# Editing a minibinder against a DUF1376 domain-containing protein

A tryptophan on a strand, with leucines and arginines nearby, marks the site on a DUF1376 domain-containing protein from Pseudomonadota that this 77-residue minibinder faced. Nothing was tested at the bench: all structures and effects on binding were predicted computationally.

Target sequence: MNFYKHHLGDYDGATAHLTWLEDCAYRRILSVYYRREKPIHADEIYRITRAVSKPERAAVQAVLREFFYLNDSHWHQKRADEEIKAYQAQAATNKAIALKRYGHEP

Starting binder: GPEFSEEQKALLAKAMAEVEADFEKLKGKIKSDEDLGRLIRYLLEKYKKKYPGLSKDKDVLIEFIFQTTDYAHDKMQ

Computed backbone of the complex, before any changes:
Amino acid sequence: MNFYKHHLGDYDGATAHLTWLEDCAYRRILSVYYRREKPIHADEIYRITRAVSKPERAAVQAVLREFFYLNDSHWHQKRADEEIKAYQAQAATNKAIALKRYGHEP
Amino acid sequence: GPEFSEEQKALLAKAMAEVEADFEKLKGKIKSDEDLGRLIRYLLEKYKKKYPGLSKDKDVLIEFIFQTTDYAHDKMQ
């Protein structure tokens, strides 16, 4: 998964204080965030993390308060937004190069 | 976690009482996780509009969202 390649070292340092449930919640949120390349709507947060029990939901809430900010009912992370923007810009450049060489999308 | 003033607590309690009442009235129509998500979204938007004070402080708004989503998921188990 692209998330693990980009975050493995930094993730371990920044999340060493998290409980097992909080670590799981954070990994699940980031996995969806990077896969969709967009912030997560507040109405789906427990569905995407599969947080069922009260302790699991509390872990999701703790991670959101610490690592994300709320804007227009969506959970954002500045680092993730910056990395996704850079990834999308590189993908657009690579597509333009391929169209110039081959006359169709790669 | 954040601490709330007595005025903020009263606002949250008032909004949540109405959210819970609406949820109980409408929960019988929920057939899927997507339906639950749509109901949560409806309640969040309705009561943010009815109670603009919920949006004045970011921590109050976050707490309102957490209480609404937690209530909804707790009641559908």
């Amino acid at each position: 998964m692209n998330f693990y390649k980009h975050h493995l070292g930094d993730y371990d340092g920044a999340t060493a204080h998290l409980t097992w449930l909080e670590d799981c919640a954070y990994r699940r949120i980031l996995s969806v965030y990077y896969r969709r390349e967009k912030p997560i709507h507040a109405d789906e947060i427990y569905r995407i993390t599969r947080a069922v029990s009260k302790p699991e939901r509390a872990a999701v809430q703790a991670v959101l308060r610490e690592f994300f900010y709320l804007n227009d009912s969506h959970w954002h992370q500045k680092r993730a937004d910056e990395e996704i923007k850079a990834y999308q810009a590189q993908a657009a450049t690579n597509k333009a190069i391929a169209l110039k060489r081959y006359g169709h999308e790669p | 976690g954040p601490e709330f003033s007595e005025e903020q607590k009263a606002l949250l309690a008032k909004a949540m009482a109405e959210v819970e009442a609406d949820f109980e009235k409408l929960k019988g129509k929920i057939k899927s996780d997507e339906d639950l998500g749509r109901l949560i979204r409806y309640l969040l938007e309705k009561y943010k509009k009815k109670y603009p004070g919920l949006s004045k402080d970011k921590d109050v708004l976050i707490e309102f969202i957490f209480q609404t989503t937690d209530y909804a998921h707790d009641k559908m188990q």

Helix 4 of the binder initially lay along the site. Its Leu61, Ile62, Ile65 and Phe66 covered the patch around target Leu64, Leu70 and Trp75, while its Thr69 and His73 met target Tyr46 and its acidic side chains paired with target Arg57 and Arg65. Helix 2 added contacts around target Asp43.

Each step was made from the current lead, the best design so far, and compared with it. Residues belong to the binder unless identified as the target's.

## Step 1: E18D and E20K

E18D and E20K left the score essentially unchanged and were not kept. Neither helix 1 position had a steady target contact before or after, which may explain why even a charge reversal was tolerated. Elsewhere, Arg41 gained a hydrogen bond to target His41, while Gln77 lost one to the backbone of target Val52.

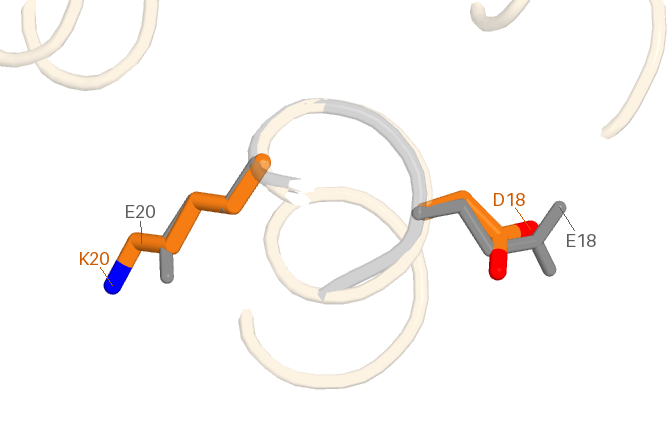
E18D and E20K, with old side chains gray and new ones orange; target residues, blue in the close-ups, are too distant to appear here. In every panel, a dashed line is a polar contact in that particular model; the text follows the consensus of the predictions, so the two can differ.

## Step 2: F66S and D74K

With F66S and D74K, the design was expected to be a much weaker binder. Phe66 had rested against target Gln61, Leu64, Arg65 and Trp75, and Asp74 had formed a salt bridge with target Arg57. The variant could not be placed reliably. Serine probably left a hollow, and lysine may have repelled the arginine.

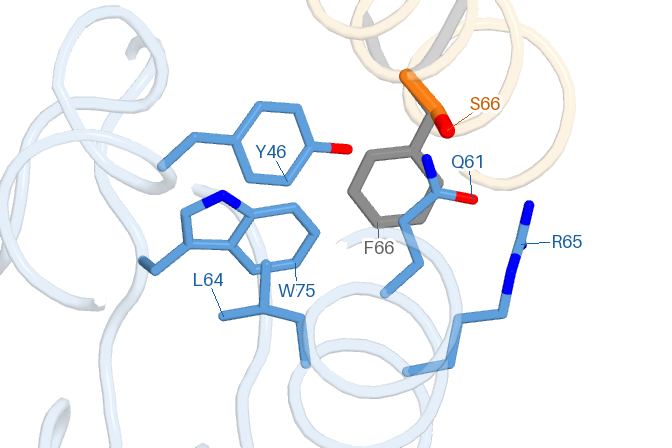
F66S, overlaid on the earlier pose, near target Gln61, Leu64, Arg65 and Trp75.

## Step 3: E63N, D74E and Q77R

E63N, D74E and Q77R proved far inferior by the score. Glu63 and Asp74 had paired with target Arg65 and Arg57, respectively, and the terminal Gln77 had touched target Val52. No dependable binding mode emerged. Removing a negative charge and adding a positive one plausibly suited this arginine-rich surface poorly.

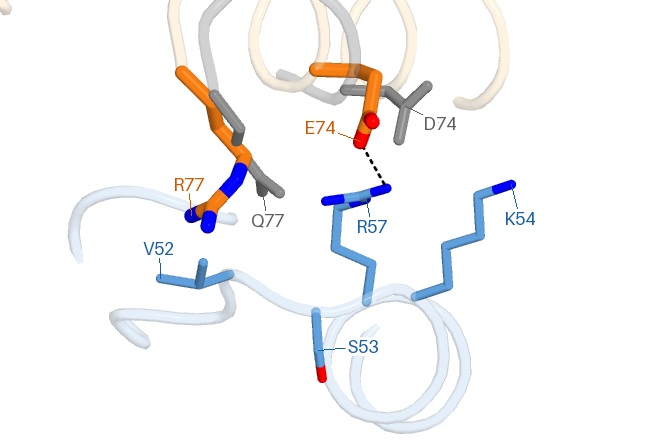
D74E and Q77R beside target Val52, Ser53, Lys54 and Arg57.

## Step 4: F66L and H73F

A much weaker binder was predicted for F66L with H73F. Leucine offered less surface than the ring that had met target Trp75, while phenylalanine removed histidine's polar atoms beside target Tyr46. The binder's position became uncertain, and either edit could have been responsible.

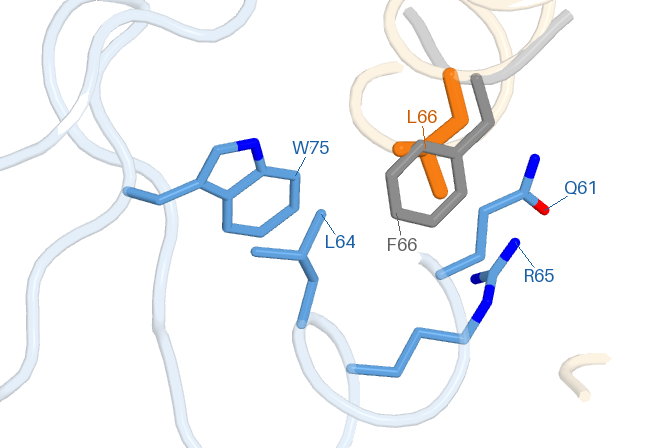
F66L among target Gln61, Leu64, Arg65 and Trp75.

## Step 5: E3V, L26K, R38A and T69S

The design carrying E3V, L26K, R38A and T69S was superior by the score and became the current lead. Of these positions, only 69 steadily touched the target, and serine retained threonine's contact with target Tyr46. Asp70 now leaned on that tyrosine and hydrogen-bonded to it, while Glu45 gained a hydrogen bond to target Ser73. Losing a methyl group may have let helix 4 settle closer, although T69S was never tried alone.

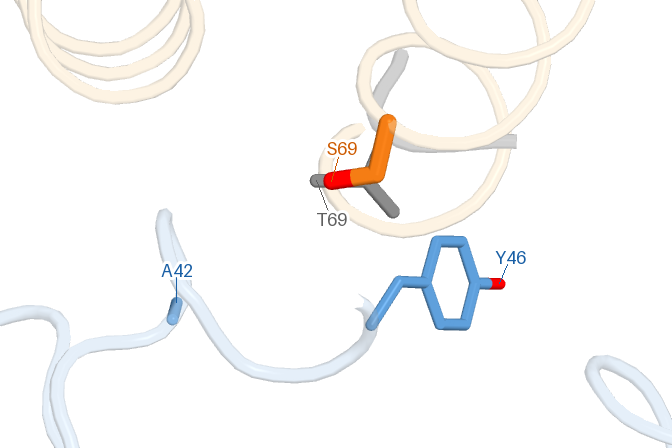
T69S next to target Ala42 and Tyr46.

## Step 6: D59A, I65L, F66Y and H73M

Together, D59A, I65L, F66Y and H73M were far inferior by the score. Along helix 4, Asp59 had grazed target Arg65, Ile65 had met target Leu70, and His73 had met target Tyr46. The new complex was too uncertain to interpret, though tyrosine's hydroxyl may have been hard to accommodate where Phe66 had sat.

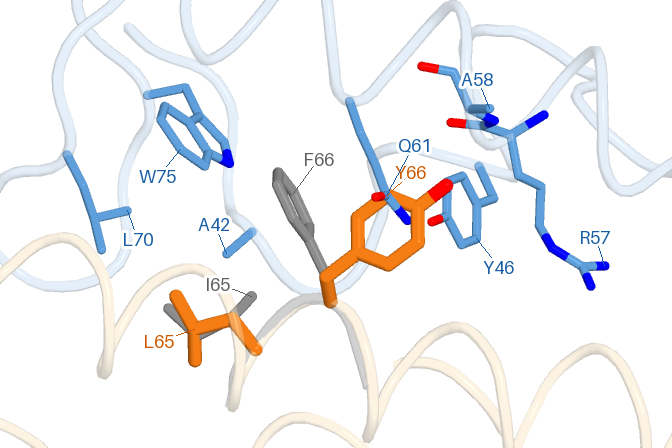
F66Y and I65L, overlaid on the earlier pose, with target Tyr46, Gln61, Leu70 and Trp75.

## Step 7: K14E, K48Q and G53A

K14E, K48Q and G53A were expected to give a stronger binder, and all were carried forward. Positions 14 and 53 had no lasting target contact, and Gln48 only brushed target Ser73, to which Lys48 had hydrogen-bonded. Ile65 and Phe66 gained packing against target Ala42 and Ile45, respectively, while Glu45 lost its bond to target Ser73 and Asp70 its salt bridge to target Arg57. The added packing may have outweighed the polar losses, but the contacts did not reveal which edit mattered.

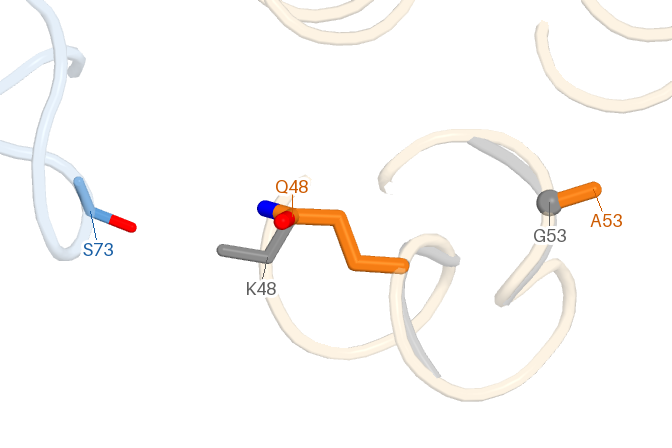
K48Q and G53A, shown with target Ser73.

## Step 8: K58A, D59N and K75A

Predicted binding was much weaker after K58A, D59N and K75A. Neither helix 4 lysine had held a steady target contact, and Asp59 had only skimmed target Arg65, yet the variant found no convincing placement. Those contacts did not account for so large a loss.

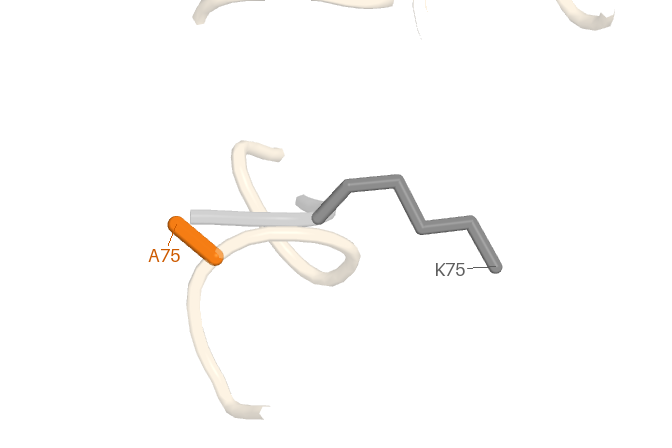
K75A, overlaid on the earlier pose, with no target residue near enough to draw.

## Step 9: P2F, I40K, E63Q and F66E

By the score, the combination of P2F, I40K, E63Q and F66E was greatly inferior. Pro2 and Glu63 had engaged target Arg65, and Ile40 had lain against target Asp43. No reliable arrangement replaced these contacts. Putting a charge into Phe66's largely nonpolar seat was a likely cost, as was neutralizing Glu63.

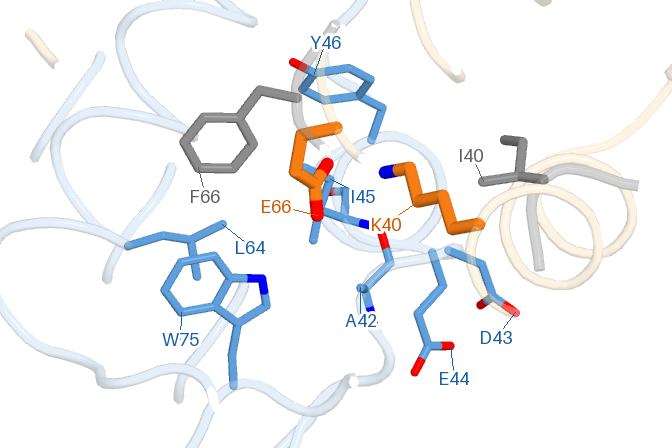
F66E and I40K, overlaid on the earlier pose, near target Asp43, Ile45, Leu64 and Trp75.

## Step 10: G37D, E45R, I62A and Q67E

G37D, E45R, I62A and Q67E yielded a design expected to bind far more weakly. The binder moved to a different pose. Ile62 had covered target Leu70 and Trp75, whereas Ala62 met target Leu99. Gly37 had grazed target Asp43, whereas Asp37 bonded to target Arg101 and Tyr102. Positions 45 and 67 still lacked steady contacts. Trimming Ile62 may have loosened the original fit, and the new polar bonds apparently did not compensate.

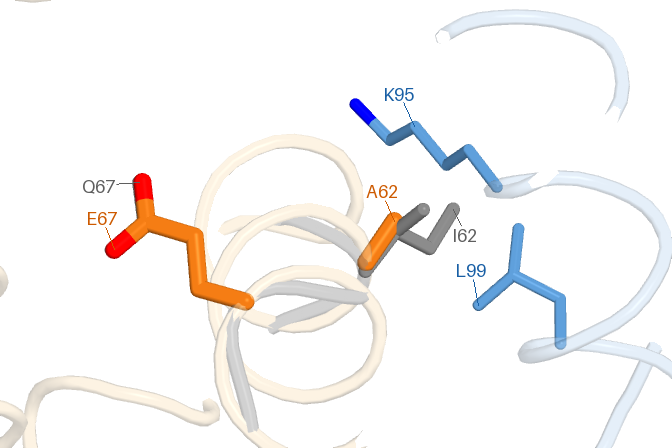
I62A and Q67E, with the old binder overlaid on the new pose, beside target Lys95 and Leu99.

## Step 11: I62W, H73W and Q77D

I62W, H73W and Q77D made the design far inferior by the score. Large rings replaced Ile62, beside target Leu70 and Trp75, and His73, beside target Tyr46; Gln77 had bonded to the backbone of target Val52. Crowding was a plausible cause, though no trustworthy complex was available to show it.

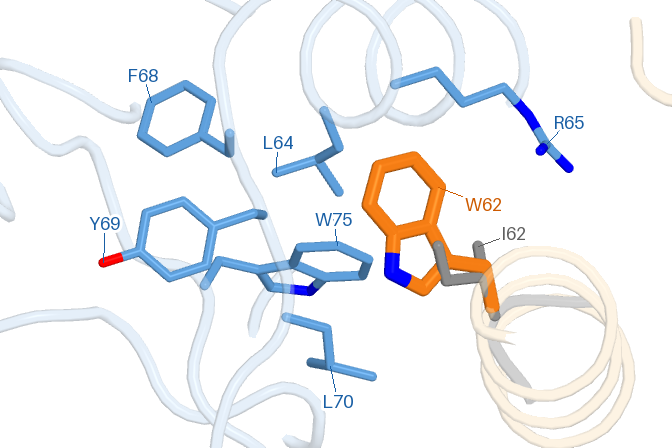
I62W near target Leu64, Arg65, Leu70 and Trp75.

## Step 12: L44F and F66Y

Pairing L44F with F66Y was predicted to weaken binding sharply. Leu44, on helix 2, had only just reached target Ala42, while Phe66 had been surrounded by target residues including Ile45, Leu64 and Trp75. The variant had no well-defined placement, perhaps because the hydroxyl at 66 or the ring at 44 lacked room.

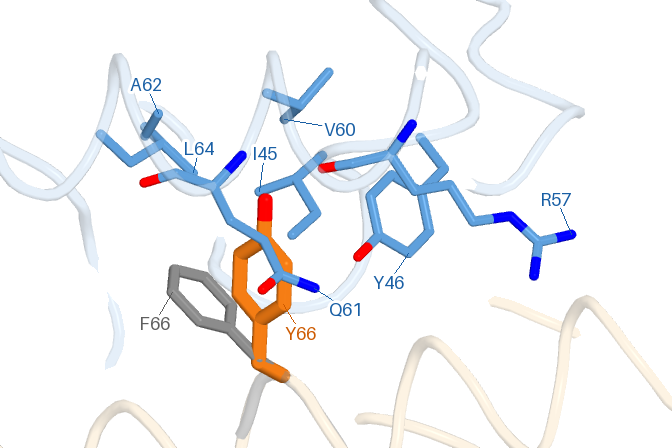
F66Y, overlaid on the earlier pose, among target Ile45, Tyr46, Gln61 and Leu64.

## Step 13: R41N, F66Y, S69V and D74Y

The variant with R41N, F66Y, S69V and D74Y was far inferior by the score. Arg41 had hydrogen-bonded to target His41 and paired with target Asp43, and Asp74 had paired with target Arg57. The edits removed both charges and enlarged the side chains facing target Trp75 and Tyr46. With the resulting geometry uncertain, these possible costs could not be separated.

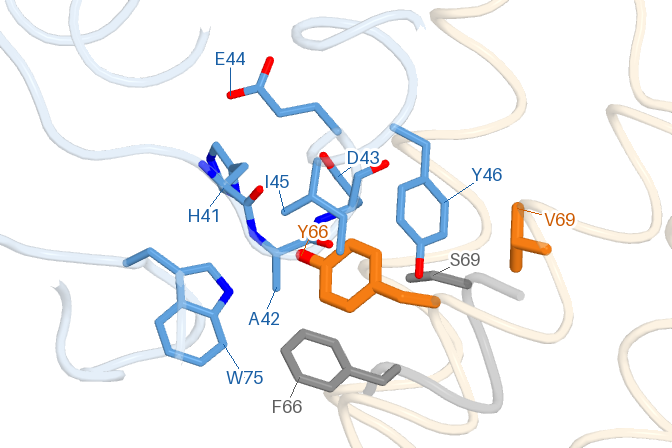
F66Y and S69V, overlaid on the earlier pose, near target Ala42, Asp43, Tyr46 and Trp75.

## Step 14: G37N and D70L

A far weaker binder was expected from G37N and D70L. Asp70 had hydrogen-bonded to target Tyr46 and Gln61, which a leucine side chain cannot do. Asparagine also added bulk where Gly37 had approached target Asp43. Either change might explain why the binder could no longer be positioned with confidence.

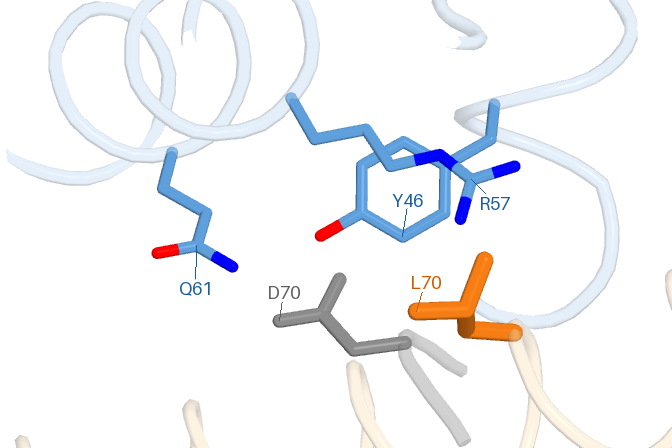
D70L with target Tyr46, Arg57 and Gln61.

## Step 15: L44I and T68I

L44I and T68I were superior by the score and entered the current lead. Ile44 kept leucine's light touch on target Ala42 and also brushed target Ser73; position 68 had no steady target contact in either form. Ile62 gained packing against target Arg65, while Ile65 lost its contact with target Ala42. The isoleucines may have adjusted packing within the binder, since the interface changes explained little.

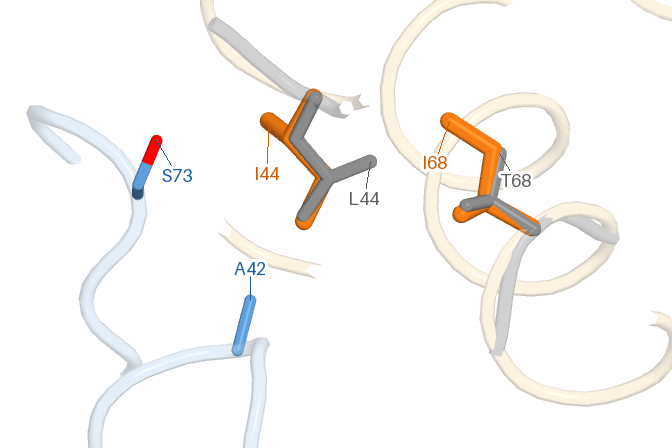
L44I and T68I, shown with target Ala42 and Ser73.

## Step 16: I44F and L61F

With I44F and L61F, expected binding became much weaker. Ile44 had sat at the edge of the interface, and Leu61 had rested on target Leu70. The variant's placement was unresolved. Both designs containing Phe44 fared badly, suggesting limited room, but each carried another aromatic edit.

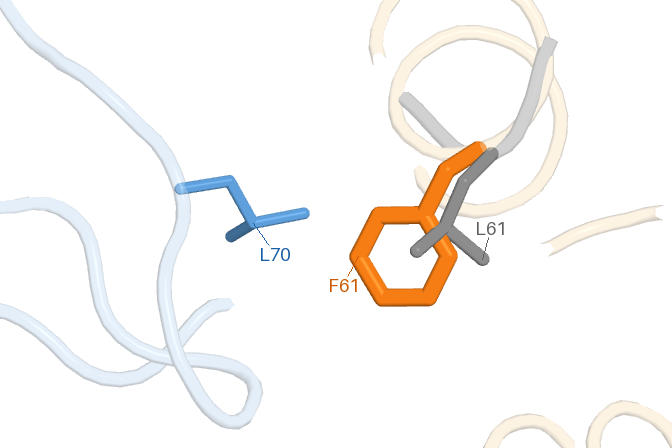
L61F, overlaid on the earlier pose, beside target Leu70.

## Step 17: K27R, I44L and H73N

K27R, I44L and H73N came out inferior by the score. Position 27 had no steady target contact before or after, and restoring Leu44 removed the faint contacts with target Ala42 and Ser73. Asn73 still touched target Tyr46, but its small amide may have packed less well than histidine's ring.

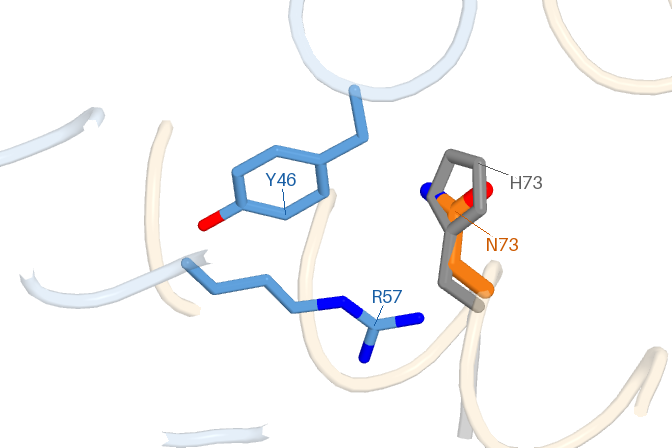
H73N near target Tyr46 and Arg57.

## Step 18: I40V and I62Y

I40V and I62Y were expected to make a weaker binder and were not retained. Val40 preserved the contact with target Asp43. Tyr62 kept isoleucine's partners, reached target Tyr69 and hydrogen-bonded to the backbone of target Leu70. The backbone of Asp59 also gained a bond to target Arg65, but Asp33 lost its packing against target Arg47. The larger ring may have gained local contacts at the expense of the overall fit.

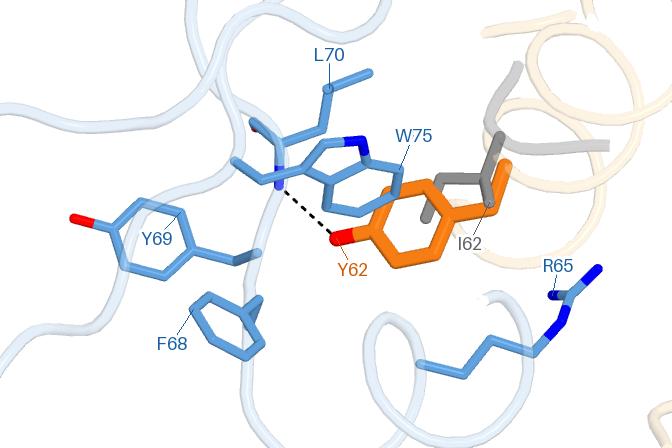
I62Y against target Arg65, Tyr69, Leu70 and Trp75.

## The final design and what the target wants

The best design came from step 15 and was far superior to the start by the score. It carried E3V, K14E, L26K, R38A, L44I, K48Q, G53A, T68I and T69S, and its interface was predicted with confidence.

Final binder: GPVFSEEQKALLAEAMAEVEADFEKKKGKIKSDEDLGALIRYLIEKYQKKYPALSKDKDVLIEFIFQISDYAHDKMQ

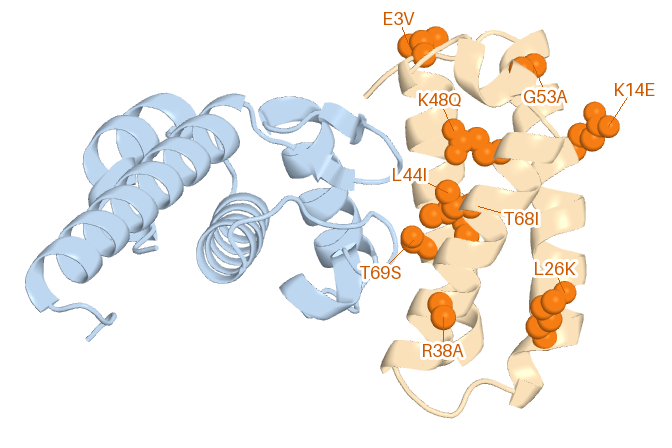
The final complex, with the target pale blue, the binder pale orange and side chains that differ from the start as orange spheres.

The predictions favor a hydrophobic center on helix 4, with Phe66 against target Gln61, Leu64, Arg65 and Trp75, and medium-sized aliphatic side chains at 61 and 62 over target Leu70. Around target Tyr46, they favor a small residue at 69, a hydrogen-bonding aspartate at 70 and histidine at 73. Complementary charges border these patches: Asp59 and Glu63 pair with target Arg65, Asp74 with target Arg57, and Arg41 with target Asp43, which Ile40 also touches.

The predictions disfavor designs that replace Phe66, greatly shrink or enlarge Ile62, put phenylalanine at 44 or remove those charges. Because edits always came in groups, these preferences remain inferences. The gains came from preserving the central contacts while making modest changes beside them and others away from the interface.